Biochemist: The target is PxpB, a subunit of bacterial 5-oxoprolinase, and the binder is a nanobody.

Target sequence: MPVFYNGDDLAYVAQYNGLTEEEVIHIHSAPEYRVYMIGFVPGFPYLGGMDSRIATARKEVPRLKIEAGAVGIAGQQTGVYPIATPGGWQIIGHTPLQLFDLKREKPSLLEVGDLVCFVPITYDEFVQLKAASYGH

Starting nanobody: QVQLVESGGGLVQPGGSLRLSCVASGFTSTIYLVNWFRQAPGKEREFVAGVDQSLDRTYYADSVKGRFTVSRDDAKNTVYLQMNSLKPEDTGVYYCKRSDADYLGALWGQGTQVTVSS

Here is the predicted structure of the unmutated complex.
């Protein structure tokens, strides 16, 4: 899963854990994650296997709107927002992939038991991949 | 038909060097992250070093910093792990893992054995 690590909370996650932003990106992208549950909102993957060195408590004051594709951290968990919704997760990046689309035969991109790896990308790669994902 | 094949493992004395190769075949994407992991007998698999193609960055576990170097040769579709100043603690099976923009999950090589013993 490609991720542009431009999240507004990336610097906070780094500072909270005594790491650089580059170190957070590498620690977050190194593991193979497993989807152990889909729920909360349509297509929201709960991912197991996040390294505890980047664990960060939820925000005290939630954001009113988190965009679809936002990649976040809450406690020992990481996940991806499939649709726009309010939320308190620490946002570290965005994926250009559509995790949920009613127009697909299979609306959810991910299922329980799926394996997910994150791949850091540039802004230009994000724009290109997003255009390919949404421009059909 | 995508594949990763590790090679270059072997038996070496403490203070010696080895160079591991991870050869990728069948991939069409140029957007990837390759991480080296190792597993000693009776222990969990641990991160060693990695290279991020898109950000052009490398990083290392603290236990190997200054001794190991990861590099890549895109013309050969190969990622290397140069291991210098080897210690008995470096003994284990070394795996390359590729995270690729065209795949949701990782792709793993078969592993190559590294043994550091006097």
């Amino acid at each position: 899963m490609p991720v542009f690590y431009n999240g507004d909370d990336l610097a906070y996650v780094a500072q909270y854990n005594g790491l650089t932003e580059e170190e957070v990106i590498h620690i977050h992208s190194a593991p193979e994650y497993r989807v152990y549950m889909i729920g909360f909102v349509p297509g929201f993957p709960y991912l197991g296997g996040m390294d505890s060195r980047i664990a960060t408590a939820r925000k005290e004051v939630p954001r009113l709107k988190i965009e679809a594709g936002a990649v976040g951290i809450a406690g020992q968990q990481t996940g991806v927002y499939p649709i726009a919704t309010p939320g308190g997760w620490q946002i570290i990046g965005h994926t250009p992939l559509q995790l949920f689309d009613l127009k697909r035969e299979k609306p959810s991109l991910l299922e329980v038991g799926d394996l997910v790896c994150f791949v850091p990308i540039t802004y230009d790669e994000f724009v290109q991949l997003k255009a390919a994902s949404y421009g059909h | 038909q995508v594949q990763l094949v590790e090679s270059g493992g072997g038996l070496v004395q403490p203070g010696g060097s080895l160079r591991l190769s991870c050869v990728a075949s069948g991939f069409t994407s140029t957007i990837y992250l390759v991480n080296w992991f190792r597993q000693a007998p009776g222990k969990e698999r641990e991160f060693v070093a990695g290279v991020d193609q898109s950000l052009d960055r490398t990083y290392y576990a603290d236990s190997v910093k200054g001794r190991f170097t990861v590099s890549r040769d895109d013309a050969k579709n190969t990622v290397y792990l140069q291991m210098n100043s080897l210690k008995p603690e470096d003994t284990g099976v070394y795996y390359c893992k590729r995270s690729d923009a065209d795949y949701l999950g990782a792709l793993w090589g078969q592993g190559t054995q590294v043994t550091v013993s006097s």

Where is the site?

Structural biologist: It spans the target's helix around Glu22 and His26, the strand from Leu115 to Pro120, and neighboring residues. Numbering is sequential along each chain, without an antibody scheme. All structures and binding outcomes here are computational estimates, and none has been measured.

Biochemist: What does Leu33→Phe do in the nanobody's CDR1?

Structural biologist: Leu33 rests against target Ser29. The mutant ranks far worse than the starting design, our initial reference. It has no reliable pose, so I can only suspect that the ring is too bulky.

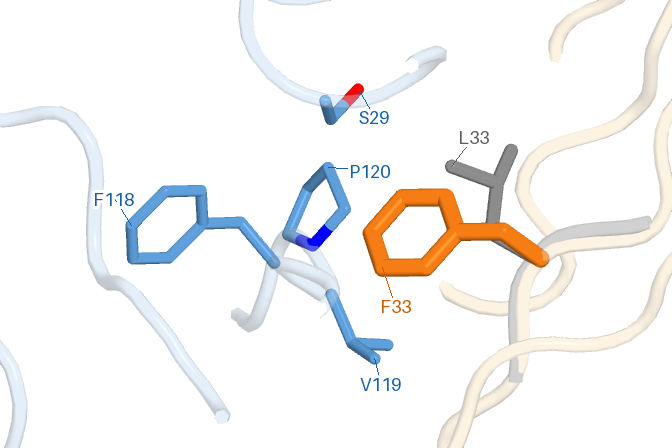
Leu33→Phe overlaid on the reference pose, with the old side chain gray, the new one orange, and target Ser29, Phe118, Val119 and Pro120 blue. Each close-up shows one of several predicted models, with close polar atoms joined by dashes; the discussion ignores those that don't recur across predictions.

Biochemist: And Asn35→Ile in CDR1 with Tyr59→Asn in CDR2?

Structural biologist: Asn35 grazes target Ser29 and Ala30, while Tyr59 lies against His26. Together the mutations are predicted to weaken binding greatly. No convincing complex emerges, and neither can be singled out.

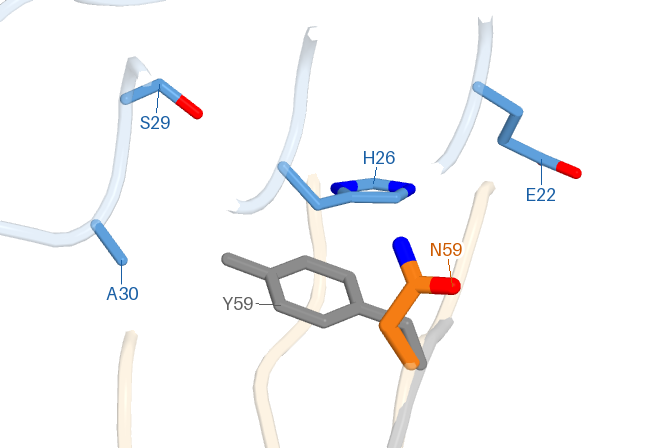
Tyr59→Asn overlaid on the reference pose near target Glu22, His26, Ser29 and Ala30.

Biochemist: What about Asp52→Ile in CDR2 with Tyr103→His in CDR3?

Structural biologist: Asp52 sits against target Pro120, and Tyr103 just brushes Met1. This mutant ranks better and becomes the reference. Ile52 keeps the proline contact, and His103 forms a backbone-to-backbone hydrogen bond with Met1. Binder Ser54 gains packing against target Ile121, though binder Lys97 loses its hydrogen bond to target Pro31. The backbone pairing may help, as may removing a charge beside proline, but their effects are not separated.

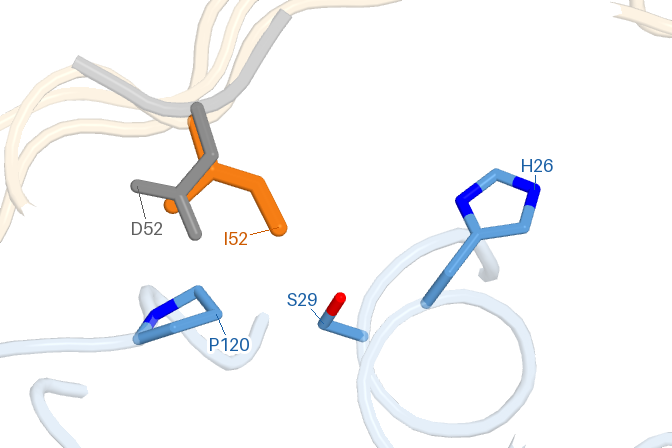
Asp52→Ile beside target His26, Ser29 and Pro120.

Biochemist: How about Ser54→Trp in CDR2 with Ala101→Tyr in CDR3?

Structural biologist: Besides touching Ile121, Ser54 hydrogen-bonds to target Glu125, while Ala101 meets target Pro2. The pair is computed to be highly unfavorable, with no dependable pose. Either large ring might crowd a space suited to a small residue.

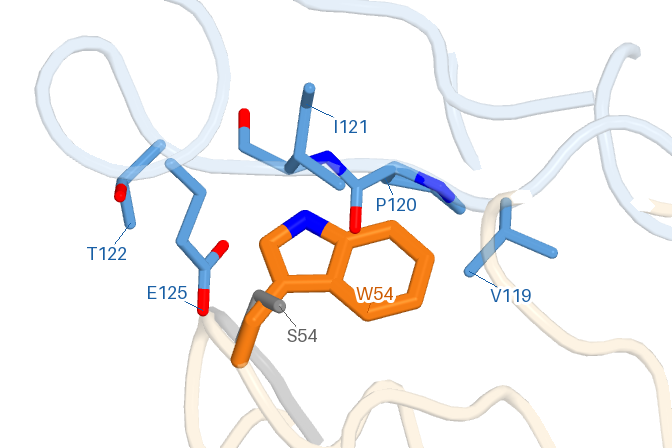
Ser54→Trp overlaid on the reference pose near target Pro120, Ile121 and Glu125.

Biochemist: What happens with Leu33→Asp?

Structural biologist: This replaces the leucine against target Ser29, and the ranking hardly moves, so the reference stays. Asp33 only skims Ser29 and target residues Phe118 to Pro120, suggesting that leucine's packing contributes little here.

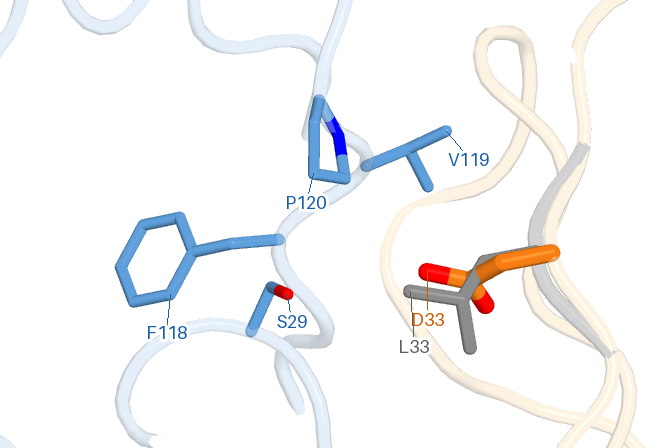
Leu33→Asp beside target Ser29, Phe118, Val119 and Pro120.

Biochemist: And Arg57→Leu in CDR2?

Structural biologist: Arg57 lies along target Glu22 and forms a salt bridge with it. The mutant comes out far behind in the prediction and cannot be placed reliably. A hydrophobic side chain may suit this polar patch poorly.

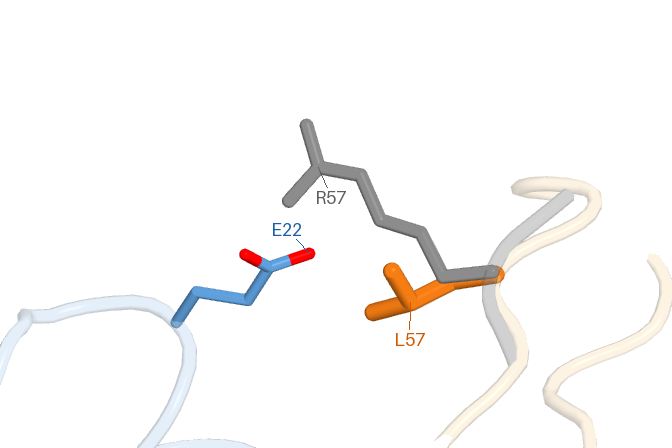
Arg57→Leu overlaid on the reference pose near target Glu22.

Biochemist: What of Tyr32→Leu in CDR1 with Ala101→Val?

Structural biologist: Tyr32 scarcely reaches target Val119, and Ala101 rests on Pro2. This mutant ranks far worse. Both contacts persist, but the backbone bond between binder His103 and target Met1 disappears. Perhaps the branched valine shifts CDR3, although Leu32 could also be responsible.

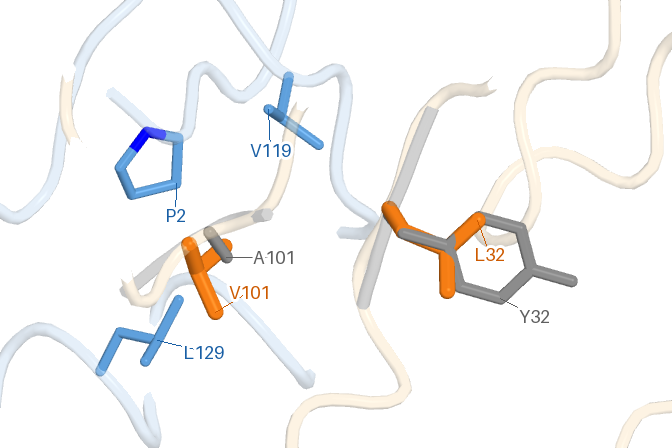
Ala101→Val and Tyr32→Leu with target Pro2, Val119 and Leu129.

Biochemist: And Tyr32→Phe alone?

Structural biologist: The tyrosine has only that glancing contact with target Val119. Predicted binding is essentially unchanged, and the reference stands. Phenylalanine touches just as lightly, so the hydroxyl seems dispensable.

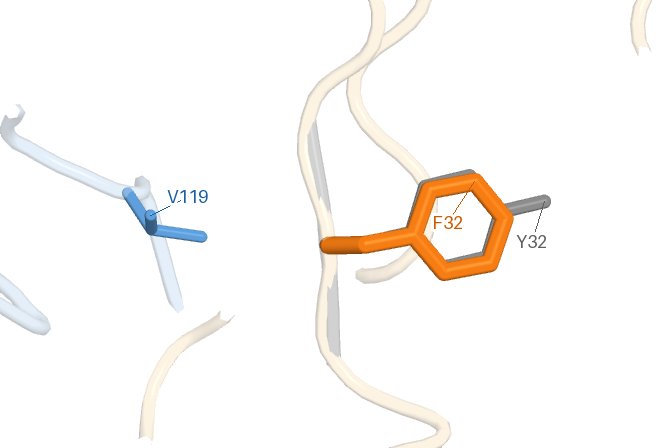
Tyr32→Phe beside target Val119.

Biochemist: What does Ile52→Ser do?

Structural biologist: Ile52 leans on target Pro120. The mutation is expected to enhance affinity, and this mutant becomes the reference. Ser52 hardly meets the proline, but binder Leu33 now packs against it. Binder Lys97 regains its bond to the target's Pro31 backbone, and binder Leu104 reaches target Met1. A smaller residue may let the surrounding loops settle closer.

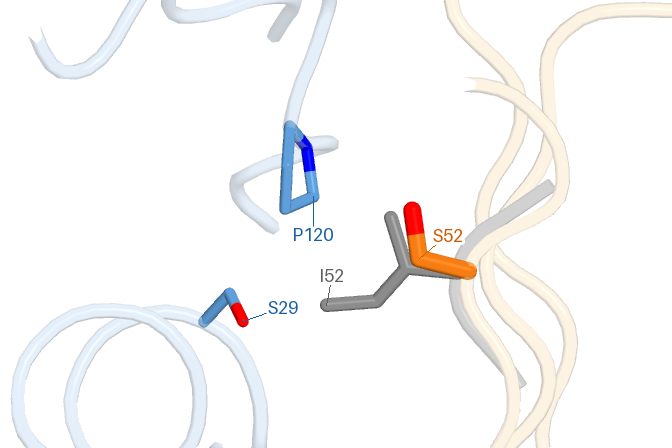
Ile52→Ser beside target Ser29 and Pro120.

Biochemist: How does Tyr59→Ser fare?

Structural biologist: Tyr59 contacts target His26. The mutant comes out about level and is not carried forward. Serine still packs against the histidine, so the ring appears unnecessary in this setting.

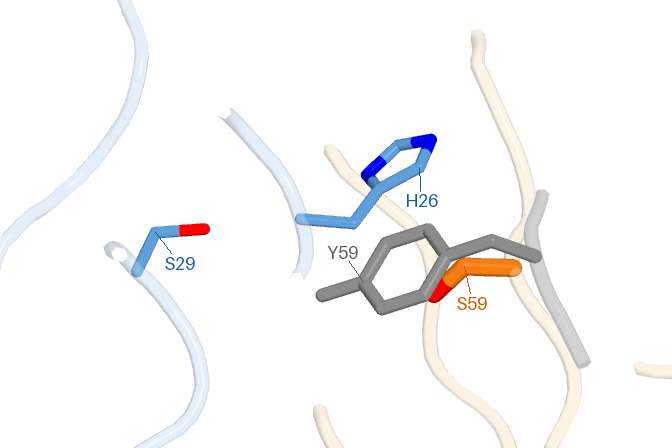
Tyr59→Ser beside target His26 and Ser29.

Biochemist: And Ile31→Val in CDR1?

Structural biologist: Ile31 lies against target Glu125. The mutation is computed to be roughly neutral, leaving the reference in place. Valine keeps the contact, so the extra carbon probably adds little.

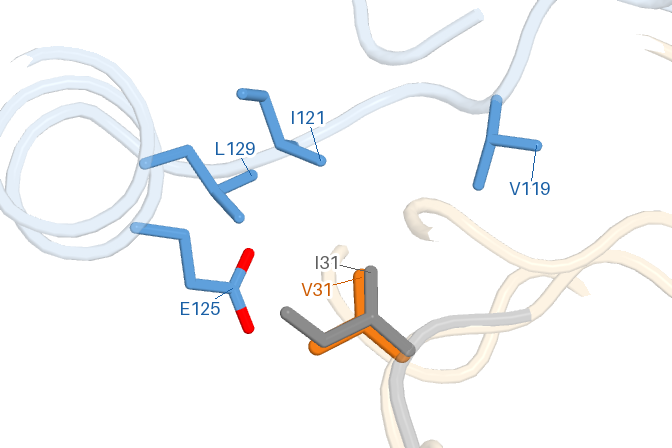
Ile31→Val among target Val119, Ile121, Glu125 and Leu129.

Biochemist: What about Arg57→Tyr together with Tyr59→Ser?

Structural biologist: Arg57 makes the salt bridge to target Glu22, and Tyr59 rests on His26. The pair is predicted to weaken binding. Tyr57 touches Glu22 without charge pairing, Ser59 adds a hydrogen bond to His26, and binder Asn35 packs against target Ala30. Since Ser59 alone is neutral, the likelier culprit is Tyr57, whose ring may fit this polar patch badly.

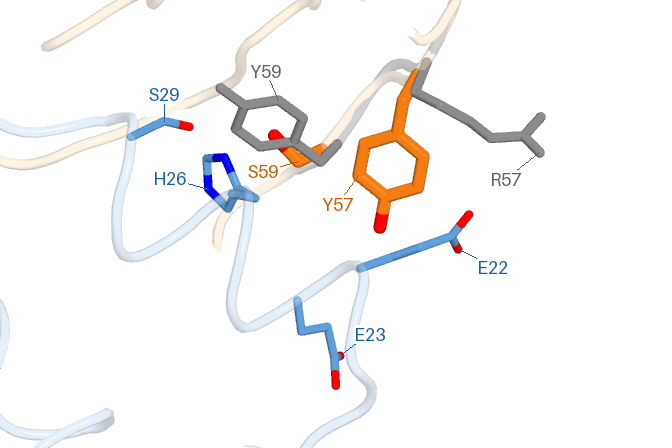
Arg57→Tyr and Tyr59→Ser with target Glu22, Glu23, His26 and Ser29.

Biochemist: And Arg57→Ser?

Structural biologist: Again the arginine paired with target Glu22 is replaced. This mutant comes out ahead in the prediction and becomes the reference. Ser57 hydrogen-bonds to target His26, binder Tyr59 gains packing against target Glu23 and Ile27, and binder Asn35 settles against target Ala30. The salt bridge is evidently not essential. A small polar residue may permit a closer fit to the helix than arginine, leucine or tyrosine does.

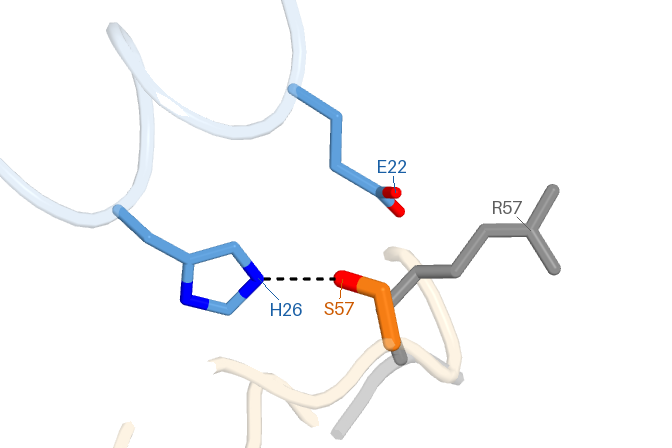
Arg57→Ser beside target Glu22 and His26.

Biochemist: What do Ala101→Glu and Leu104→Glu do in CDR3?

Structural biologist: Ala101 now only brushes target Pro2, Val119 and Leu129. Leu104 nestles against target Met1, Leu109 and Leu110, and its backbone hydrogen-bonds to that of Cys117. The mutations are expected to reduce affinity sharply, and no trustworthy pose results. Placing charges against these nonpolar surfaces is probably costly, though either mutation could dominate.

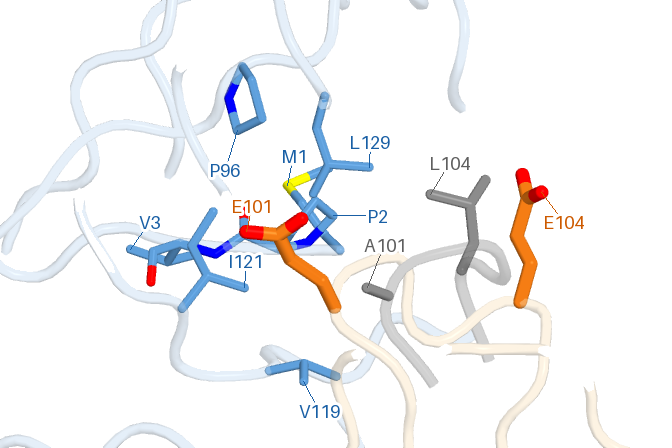
Ala101→Glu and Leu104→Glu overlaid on the reference pose near target Met1, Pro2, Val119 and Leu129.

Biochemist: And Tyr32→Val with Ala106→Asp?

Structural biologist: Tyr32 grazes target Val119, while Ala106, in CDR3, sits against target Cys117. This mutant ranks far worse, and its placement is uncertain. Losing the ring or burying a charge could matter, but there are no reliable contacts to settle it.

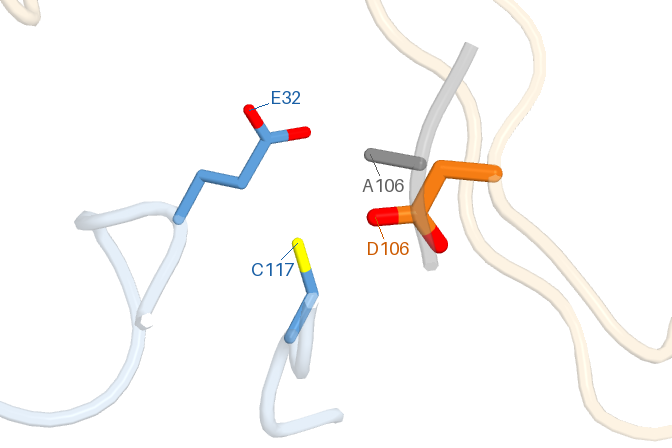
Ala106→Asp beside target Glu32 and Cys117.

Biochemist: Which design is best overall?

Structural biologist: The one carrying Asp52→Ser, Arg57→Ser and Tyr103→His. It ranks far better than the start and has a confidently predicted interface.

Final nanobody: QVQLVESGGGLVQPGGSLRLSCVASGFTSTIYLVNWFRQAPGKEREFVAGVSQSLDSTYYADSVKGRFTVSRDDAKNTVYLQMNSLKPEDTGVYYCKRSDADHLGALWGQGTQVTVSS

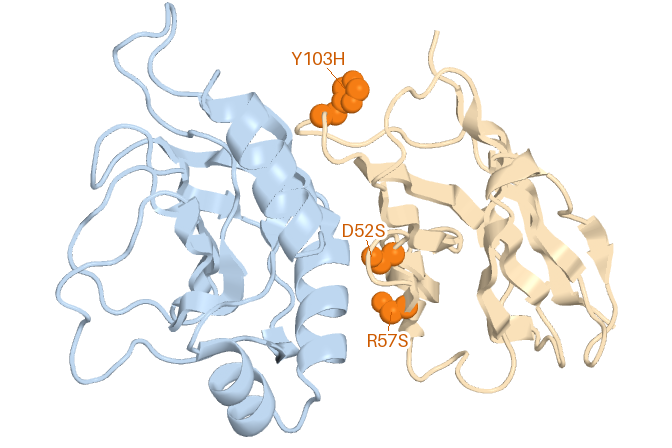
The final complex, with the target pale blue, the binder pale orange, and side chains that differ from the start as orange spheres.

Biochemist: So what does this target want from a binder?

Structural biologist: The predictions favor a CDR3 whose backbone pairs with target Met1 and Cys117 through binder His103 and Leu104, with the leucine covering a hydrophobic patch. In CDR2 they favor small polar residues: Ser52 beside target Pro120, Ser54 bonding to Glu125, and Ser57 bonding to His26. Around these, binder Leu33 and Leu55 pack against Pro120, Tyr59 lies along the helix and bonds to target Arg53, and binder Lys97 bonds to the target backbone at Ala30 and Pro31.

Binder positions 31, 32, 33 and 59 tolerate valine, phenylalanine, aspartate and serine, respectively, in the settings tried. The predictions disfavor phenylalanine at 33 and leucine or tyrosine at 57. Larger residues at 54 and 101 and acidic ones at 101, 104 and 106 also look risky, though that evidence comes only from paired mutations.